Side-chain replacements in a nanobody against a DUF1016 family protein

The binder covers a mostly helical surface of a DUF1016 family protein from Eubacteriales. Small and nonpolar side chains on the target's N-terminal helix form the middle of this surface, with an acidic residue at one end and basic residues at the other. A loop bearing aromatic residues lies on one flank and a further helical stretch on the other. The target sequence may be only one domain of the full protein.

Target: MNDAIISLNWGIGKRLSVELTGNNKPEYGKKVVAEVSKRLEQEYGSGFDKTSISRMIKFYQEFPDFEKVATLSQQLTWSHFVEILPIQDELKRDFYAAMCMQENWSVRTLRERKKSMLYERTAISKKPEERKEE

Starting nanobody: EVQLQESGGGLVQAGGSLRLSCAASGSISSAFMMGWYRQAPGKQREVVAVILDDGSTGYVDSVKGRFTISRDNAKNTVYLQMNSLKPEDTAVYYCNVLFLGSSIRSEWGKGTLVTVSS

A model of the two together, with the target as the first chain:
């Protein structure tokens, strides 16, 4: 179920991203997201609010390579991606995704490591292994 | 309510080919996404390939270039052509179909075993 949900969200994000790419105007993109969200919420409930749809679009934009998504989905749940997607810096985002994979972090652990600024401490230290142990 | 039945699994030597079929008991023409997933002993199920309603596809890196997903809406069937098989492809393969109709529905097949000998 979880692996199919991740694939579905990627697919929705891809389809909507293609629609947005066909129009350069930001107001068009807002209208498409709002319209899709309204229709899906009316038929399927709160899981398709504007925030969720926008998150699915962002998911595809940040992880357009399905091979990477498929690999990450072996260890990461959708909730892990929800925590990772707001991270603007690509290296920081990749760091946390890799750590979740390597260390089998729960979503709670991921949140804790983000709050303690583990990436920043690792980027400053000359011994990355020392930081990971923290 | 759509039921899925996979076929085409079996024992094959490394380097060989198999074609998996997933027959649906009803129309798949309205399916948003169809896919093949696999589960090796002691591992979590992983996505292998997906095909969207616009015909676009996605593959896990380990099978890209070797496996091809396709659909035939007239026959209500999804296929996985598997070429250049490796022992690490040994798993039970599951078909999945996702509908976005009046509710989101995920339908799974019962699986077909593929064993690749070295």
């Amino acid at each position: 179920m979880n692996d199919a949900i991740i694939s579905l969200n990627w697919g929705i994000g891809k389809r909507l991203s293609v629609e947005l790419t066909g129009n350069n105007k930001p107001e068009y993109g807002k209208k498409v997201v709002a319209e899709v969200s309204k229709r899906l919420e009316q038929e399927y409930g709160s899981g398709f609010d504007k925030t969720s749809i926008s998150r699915m679009i962002k998911f595809y934009q940040e992880f357009p390579d399905f091979e990477k998504v498929a690999t990450l989905s072996q260890q990461l749940t959708w909730s892990h991606f929800v925590e990772i997607l707001p991270i603007q810096d690509e290296l920081k985002r990749d760091f946390y995704a890799a750590m979740c994979m390597q260390e089998n972090w729960s979503v709670r652990t991921l949140r804790e490591r983000k709050k303690s600024m583990l990436y920043e401490r690792t980027a400053i230290s000359k011994k990355p292994e020392e930081r990971k142990e923290e | 309510e759509v039921q899925l039945q996979e076929s085409g699994g079996g024992l094959v030597q490394a380097g060989g080919s198999l074609r998996l079929s997933c027959a649906a008991s009803g129309s798949i023409s309205s399916a948003f996404m169809m896919g093949w997933y696999r589960q090796a002993p002691g591992k979590q199920r992983e996505v292998v390939a997906v095909i969207l309603d616009d015909g676009s596809t996605g593959y896990v890196d380990s099978v890209k270039g070797r496996f091809t997903i396709s659909r035939d809406n007239a026959k209500n069937t999804v296929y996985l052509q598997m070429n250049s098989l490796k022992p690490e492809d040994t798993a039970v393969y599951y078909c999945n179909v996702l509908f976005l109709g009046s509710s989101i529905r995920s339908e799974w097949g019962k699986g077909t075993l593929v064993t690749v000998s070295s």

All structures and effects described here come from computation, and none from experiment. Residues are numbered sequentially along each chain, without an antibody numbering scheme. Each mutant is made from, and compared with, the best design so far, called the template.

In the starting model, the nanobody's CDR1 lies over target Ser7, Leu8, Gly11, Ile12 and Arg15. Asp53 and Asp54 of CDR2 form salt bridges with that arginine, while CDR3 reaches target Leu8, Tyr44 and Phe48. The framework also takes part, meeting target Asp3 and Ala4 and the stretch from Phe66 to Gln74.

Mutant 1. Valine in place of Met33, together with glycine in place of Tyr59, appears detrimental to predicted binding. In the template, Met33 of CDR1 rests against target Ser7 and Leu8, and Tyr59 of CDR2 only grazes target Phe66 and Glu67. The mutant cannot be placed reliably on the target, so its contacts are unknown. Valine shortens the reach of position 33 and glycine may loosen the CDR2 strand, but this pair does not separate the two effects.

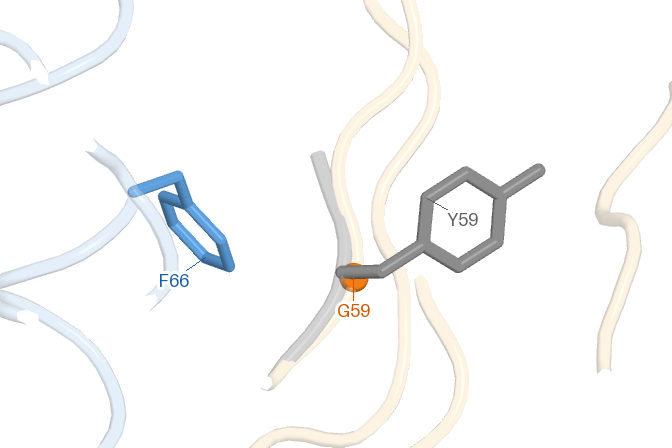
Glycine in place of Tyr59 near target Phe66, with the mutant laid onto the template's pose; in the close-ups the old side chain is gray, the new one orange and the target's residues blue. Dashes in these pictures mark polar contacts in a single prediction; the discussion ignores those that don't recur across predictions.

Mutant 2. If aspartate is introduced in place of Ser56, binding is predicted to improve greatly. This CDR2 serine hardly reaches target Lys14, whereas the aspartate forms a salt bridge with it. The likely benefit is that both basic residues on this part of the helix, Lys14 and Arg15, now have acidic partners. Elsewhere, the binder's Leu100 settles against target Tyr44, Ile104 moves from Tyr44 to Leu8, Ser106 meets Met1, and Phe32 loses its contact with Arg15. This mutant becomes the template.

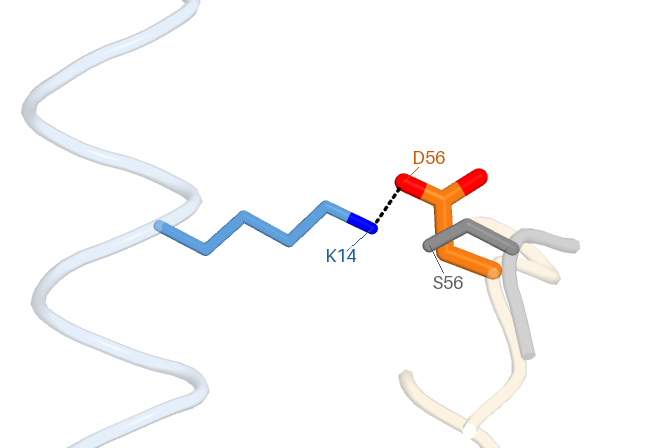
Aspartate in place of Ser56, with target Lys14.

Mutant 3. With tyrosine in place of Phe32, predicted affinity for the target decreases sharply. The CDR1 phenylalanine lies across target Leu8, Gly11 and Ile12, where the glycine's lack of a side chain leaves room for a ring. With tyrosine, no dependable model of the complex emerges. The only addition is a hydroxyl, which suggests that this nonpolar patch has either no space or no hydrogen-bond partner for it.

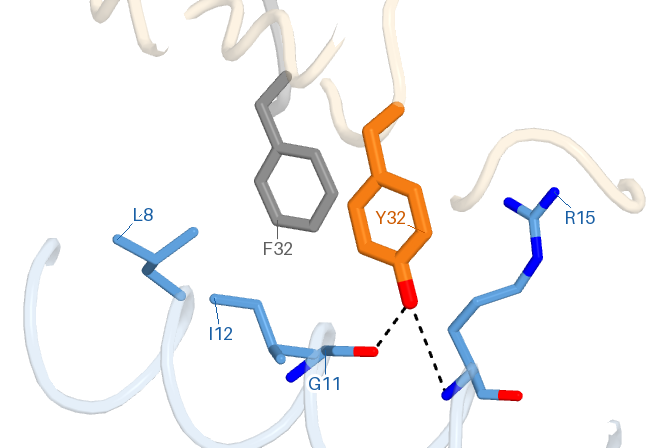
Tyrosine in place of Phe32, with target Leu8, Gly11, Ile12 and Arg15.

Mutant 4. Proline in place of Leu98 with isoleucine in place of Leu100 is computed to bind far more weakly than the template. Both CDR3 leucines contact target Leu8, and Leu100 also touches Tyr44. The mutant's position on the target is uncertain. Proline removes a backbone hydrogen-bond donor and could distort the loop, while isoleucine branches closer to the backbone than leucine does. Either could spoil the fit.

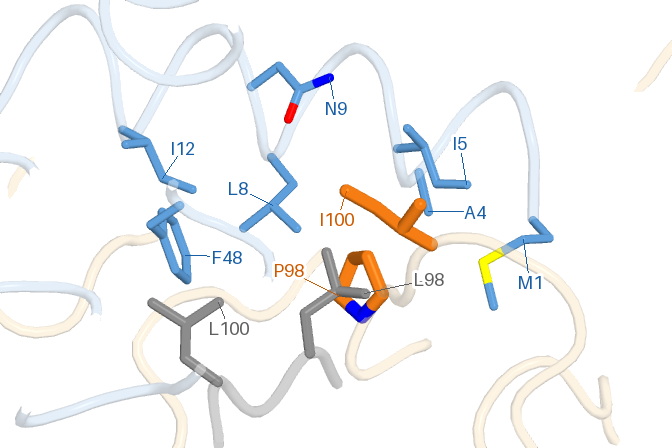
Proline in place of Leu98 and isoleucine in place of Leu100, laid onto the template's pose, with target residues including Ile5, Leu8, Ile12 and Phe48.

Mutant 5. Valine in place of Met33, this time alone, appears detrimental to binding in the model. Methionine spans target Ser7 and Leu8, but valine keeps only Leu8, and the nanobody adopts a different pose. A long, flexible side chain seems to follow this helix face better than a short, branched one. This replacement could be enough to account for mutant 1, although the effect of Gly59 remains unknown.

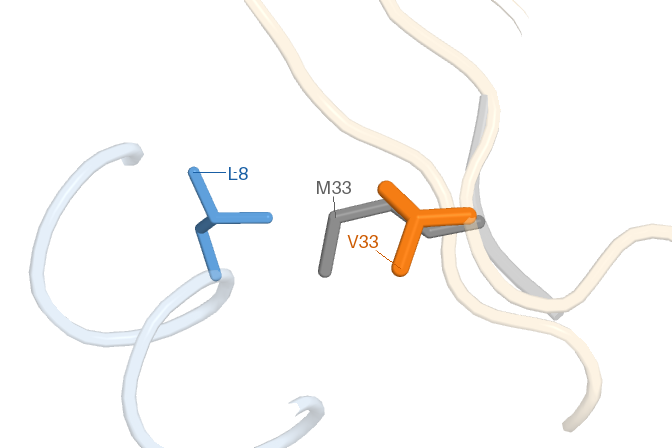
Valine in place of Met33 beside target Leu8, with the template laid onto the new pose.

Mutant 6. If arginine is introduced in place of Val50, binding is expected to weaken greatly. This CDR2 valine makes a nonpolar contact with the ring of target Phe66, and the arginine mutant finds no convincing position on the target. A long, charged side chain probably cannot be accommodated in a space that suits a compact hydrophobic one.

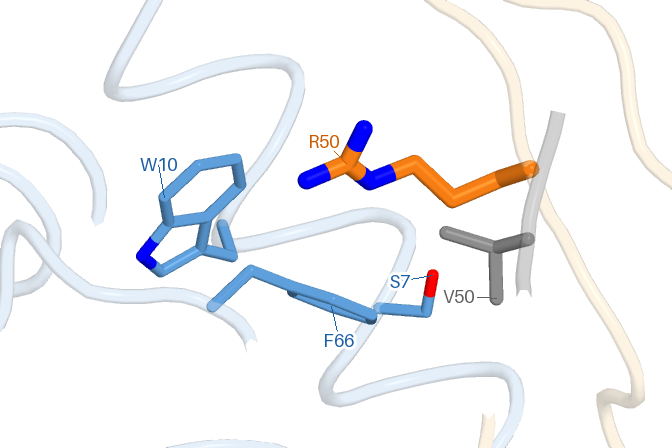
Arginine in place of Val50, with target Ser7, Trp10 and Phe66.

Mutant 7. With leucine in place of Phe32 and threonine in place of Ser102, computed affinity falls steeply. Phe32 covers target Leu8, Gly11 and Ile12, while Ser102 of CDR3 only brushes target Tyr44 and Gly45. The prediction does not settle on an arrangement for the mutant. Together with mutant 3, this is consistent with a need for a flat, wholly nonpolar ring at position 32, but the threonine may share the blame.

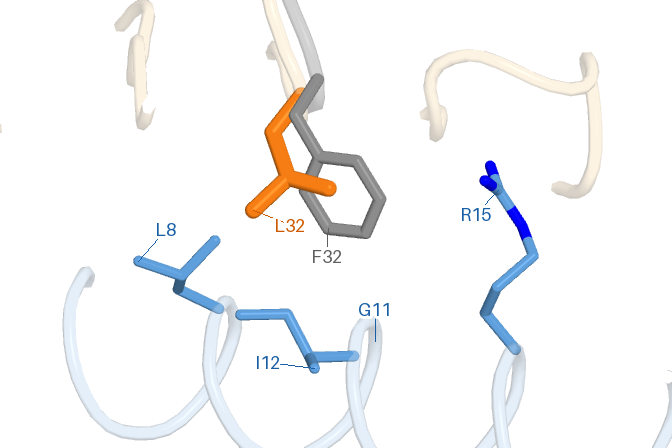
Leucine in place of Phe32, laid onto the template's pose, with target Leu8, Gly11, Ile12 and Arg15.

Mutant 8. Tyrosine in place of Phe99 gives far weaker predicted binding than the template. This CDR3 phenylalanine has no persistent contact with the target, yet the mutant cannot be docked with confidence. The contacts do not explain the result. One possibility is that Phe99 supports the shape of the loop, and so positions its neighbours at 98 and 100.

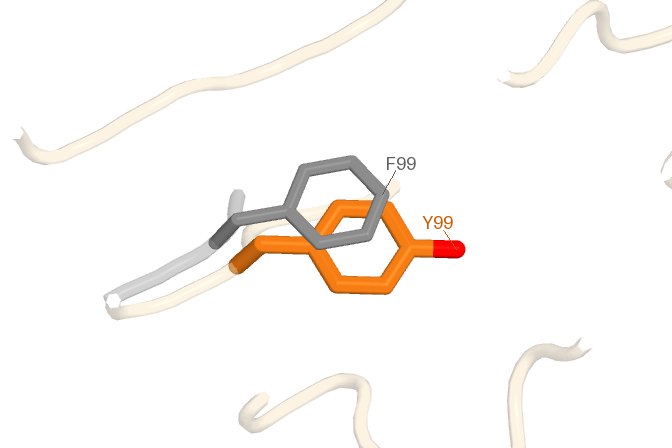
Tyrosine in place of Phe99, with no target residue close enough to be drawn.

Mutant 9. Tryptophan in place of Met33 appears highly detrimental to predicted binding. Methionine fits against target Ser7 and Leu8, whereas tryptophan yields no trustworthy complex. Its rigid double ring is probably too bulky to lie so close to the helix. Since the smaller valine also fares worse, the position seems to call for methionine's particular length and flexibility.

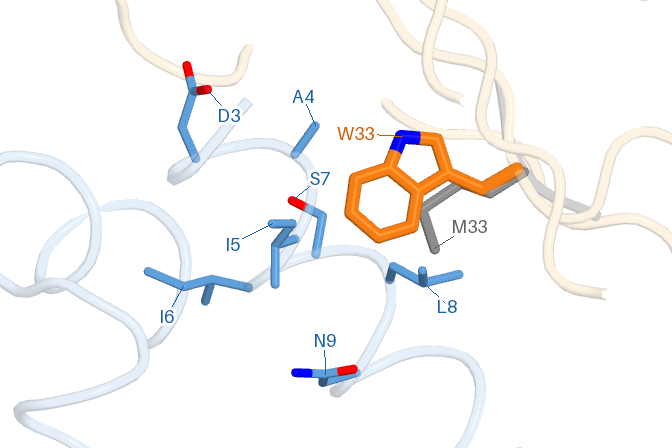
Tryptophan in place of Met33, laid onto the template's pose, with the target helix from Asp3 to Asn9.

Mutant 10. If proline is introduced in place of Gly101 and valine in place of Ile104, binding is predicted to weaken greatly. In the template, Gly101 skims target Tyr44 and Ile104 contacts Leu8. The mutant binds in another pose, with Pro101 against target Arg15 and Glu19 and Val104 against Val36 and Arg39. These contacts do not seem to make up for the original ones. Proline may force a different turn in CDR3, though neither replacement is tested alone.

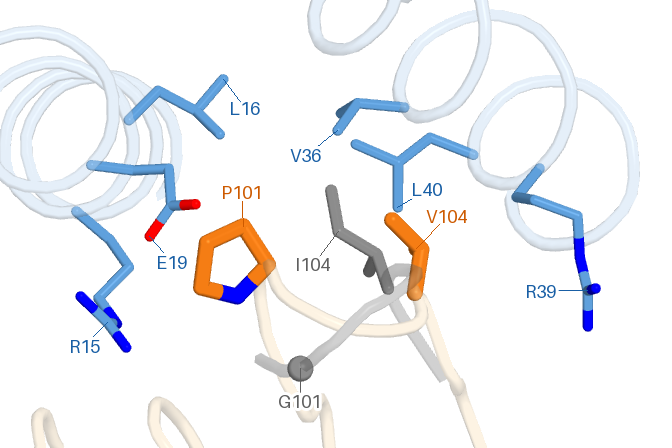
Proline in place of Gly101 and valine in place of Ile104, with the template laid onto the new pose and target residues including Arg15, Glu19, Val36 and Arg39.

Mutant 11. With serine in place of Gly58 and phenylalanine in place of Leu100, modelled affinity decreases markedly. Gly58 of CDR2 has only a marginal contact with target Phe66, while the serine touches Trp10 and Phe66 and hydrogen-bonds to Lys14. The binder's Phe32 also regains target Arg15. Position 100, however, leaves target Leu8 and Tyr44 for Val36. That displacement may outweigh the added contacts, but the serine's own effect cannot be read from this pair.

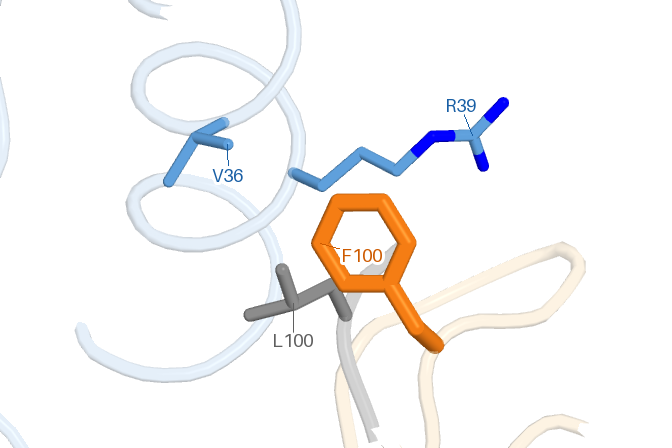
Phenylalanine in place of Leu100, with the template laid onto the new pose and target Val36 and Arg39.

Mutant 12. Tyrosine in place of Asn96 is predicted to bind much more weakly than the template. The asparagine, at the base of CDR3, makes only a glancing contact with target Ala4, and the mutant's binding mode is unresolved. Because the binder's Tyr37 and Trp108 already sit against Ala4, another large ring probably crowds the site.

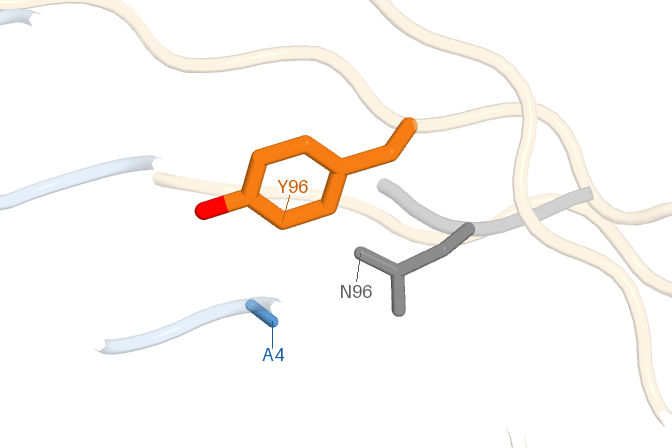
Tyrosine in place of Asn96, with target Ala4.

Mutant 13. Serine in place of Leu100 appears strongly detrimental to computed binding. Leucine bridges target Leu8 and Tyr44, whereas serine lies against Arg15 and the pose shifts. Phe32 picks up Arg15 too, but the binder loses the Asp56 salt bridge to target Lys14, the Glu46 hydrogen bond to Gln74 and the Val60 contact with Ala70. These distant losses suggest that Leu100 helps to anchor the whole nanobody. The isoleucine and phenylalanine mutants fit this reading, though each carries a second replacement.

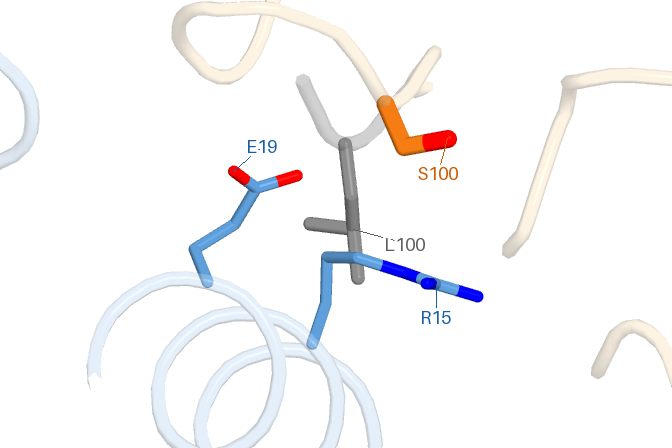
Serine in place of Leu100, with the template laid onto the new pose and target Arg15 and Glu19.

Mutant 14. If valine is introduced in place of Leu98 and isoleucine in place of Ser106, binding is expected to improve. Valine keeps the contact with target Leu8, while position 106, also in CDR3, exchanges its contact with target Met1 for a light touch on Ala4 and Ile5. The contacts change too little to explain the gain. Both new residues are β-branched and favor an extended backbone, unlike the proline of mutant 4, so they may steady the strands of CDR3. Neither can be credited alone, and both pass into the new template.

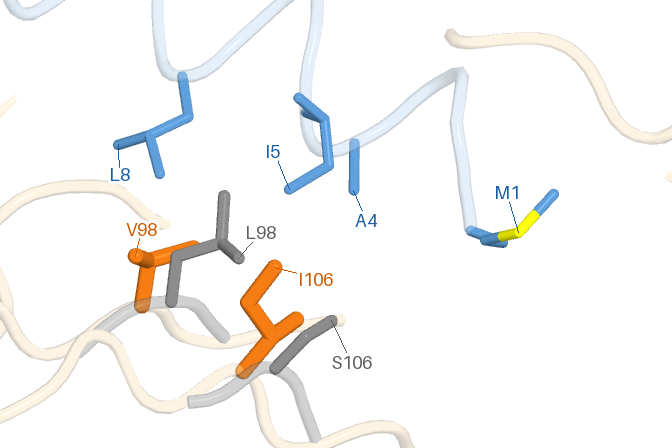
Valine in place of Leu98 and isoleucine in place of Ser106, with target Met1, Ala4, Ile5 and Leu8.

Mutant 15. With asparagine in place of Ile104, predicted affinity increases. Asparagine touches target Leu8 just as isoleucine does, so a hydrophobic side chain is not required here. The new feature is nearby, where the backbone of the binder's Ser102 forms a hydrogen bond with the backbone of target Tyr44. Asparagine readily adopts turn conformations and may let the tip of CDR3 line up with the target loop. Asn104 is carried forward in the template.

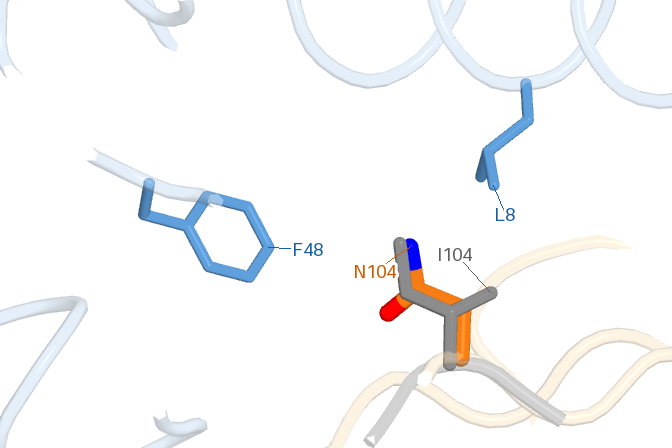
Asparagine in place of Ile104, with target Leu8 and Phe48.

Mutant 16. Isoleucine in place of Gly101 is about equivalent to the template in predicted binding. Glycine lightly touches target Tyr44 and Phe48, and isoleucine only skims Tyr44. The position evidently has room for a side chain but offers it little to hold. If proline contributes to the loss in mutant 10, its backbone constraint is therefore a likelier cause than its size. The template keeps glycine.

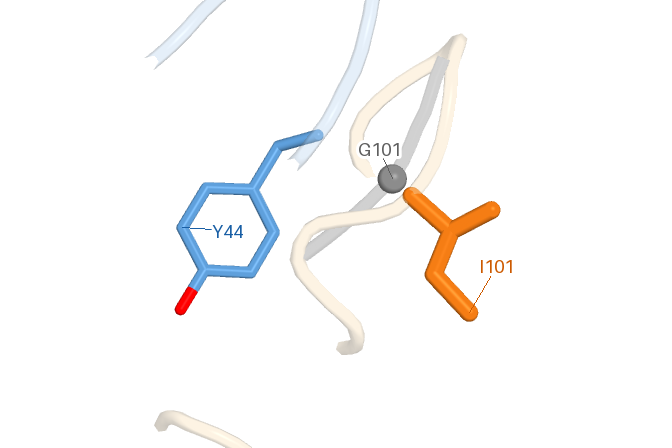
Isoleucine in place of Gly101, with target Tyr44.

Mutant 17. Lysine in place of Leu52 appears very detrimental to modelled binding. The CDR2 leucine rests on target Gly11. Lysine keeps that contact and adds a hydrogen bond to the glycine's backbone, and the binder's Glu46, Leu100 and Ile106 gain contacts with target Gln74, Leu8 and Ala4, respectively. However, the lysine brings a positive charge close to target Arg15. Repulsion in this basic patch probably outweighs all the additions.

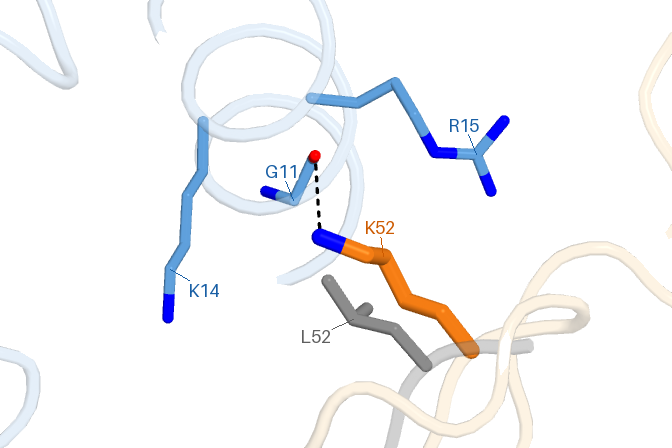
Lysine in place of Leu52, with target Gly11, Lys14 and Arg15.

The best design overall is mutant 15, which differs from the starting nanobody by Asp56, Val98, Asn104 and Ile106. It is predicted to bind far better than the start, and its interface is modelled with confidence.

Final nanobody: EVQLQESGGGLVQAGGSLRLSCAASGSISSAFMMGWYRQAPGKQREVVAVILDDGDTGYVDSVKGRFTISRDNAKNTVYLQMNSLKPEDTAVYYCNVVFLGSSNRIEWGKGTLVTVSS

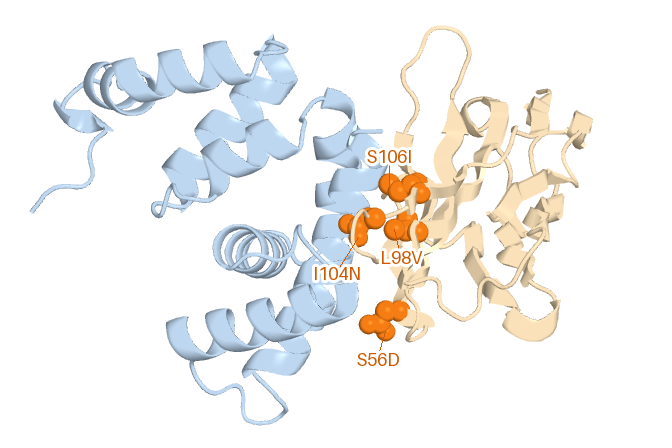
The whole final complex, with the target pale blue, the binder pale orange and the side chains that differ from the start shown as orange spheres.

The predictions favor a binder that covers the target's N-terminal helix with closely fitting nonpolar side chains. Phenylalanine at binder position 32 suits target Leu8, Gly11 and Ile12, methionine at 33 suits Ser7 and Leu8, and leucine at 100 links Ile12 to Tyr44 in the final model. Val50 against target Phe66 and Leu52 against Gly11 extend this cover. Around it, the predictions favor acidic partners for the basic patch, with Asp56 facing target Lys14 and Asp53 and Asp54 facing Arg15. The framework salt bridges from Arg45 to target Asp3 and from Lys64 to target Glu67 are present in both the first and final models, though never tested by replacement.

In CDR3, the predictions favor Val98 and Ile106 as a pair, and asparagine at 104, which comes with a backbone hydrogen bond between Ser102 and target Tyr44. Position 101 accepts glycine or isoleucine. They disfavor positive charge at 50 or 52, large rings at 33 or 96, a short side chain at 33 or 100, and an added hydroxyl on Phe32 or Phe99. Proline in CDR3 is also suspect, although it is only tried alongside other replacements.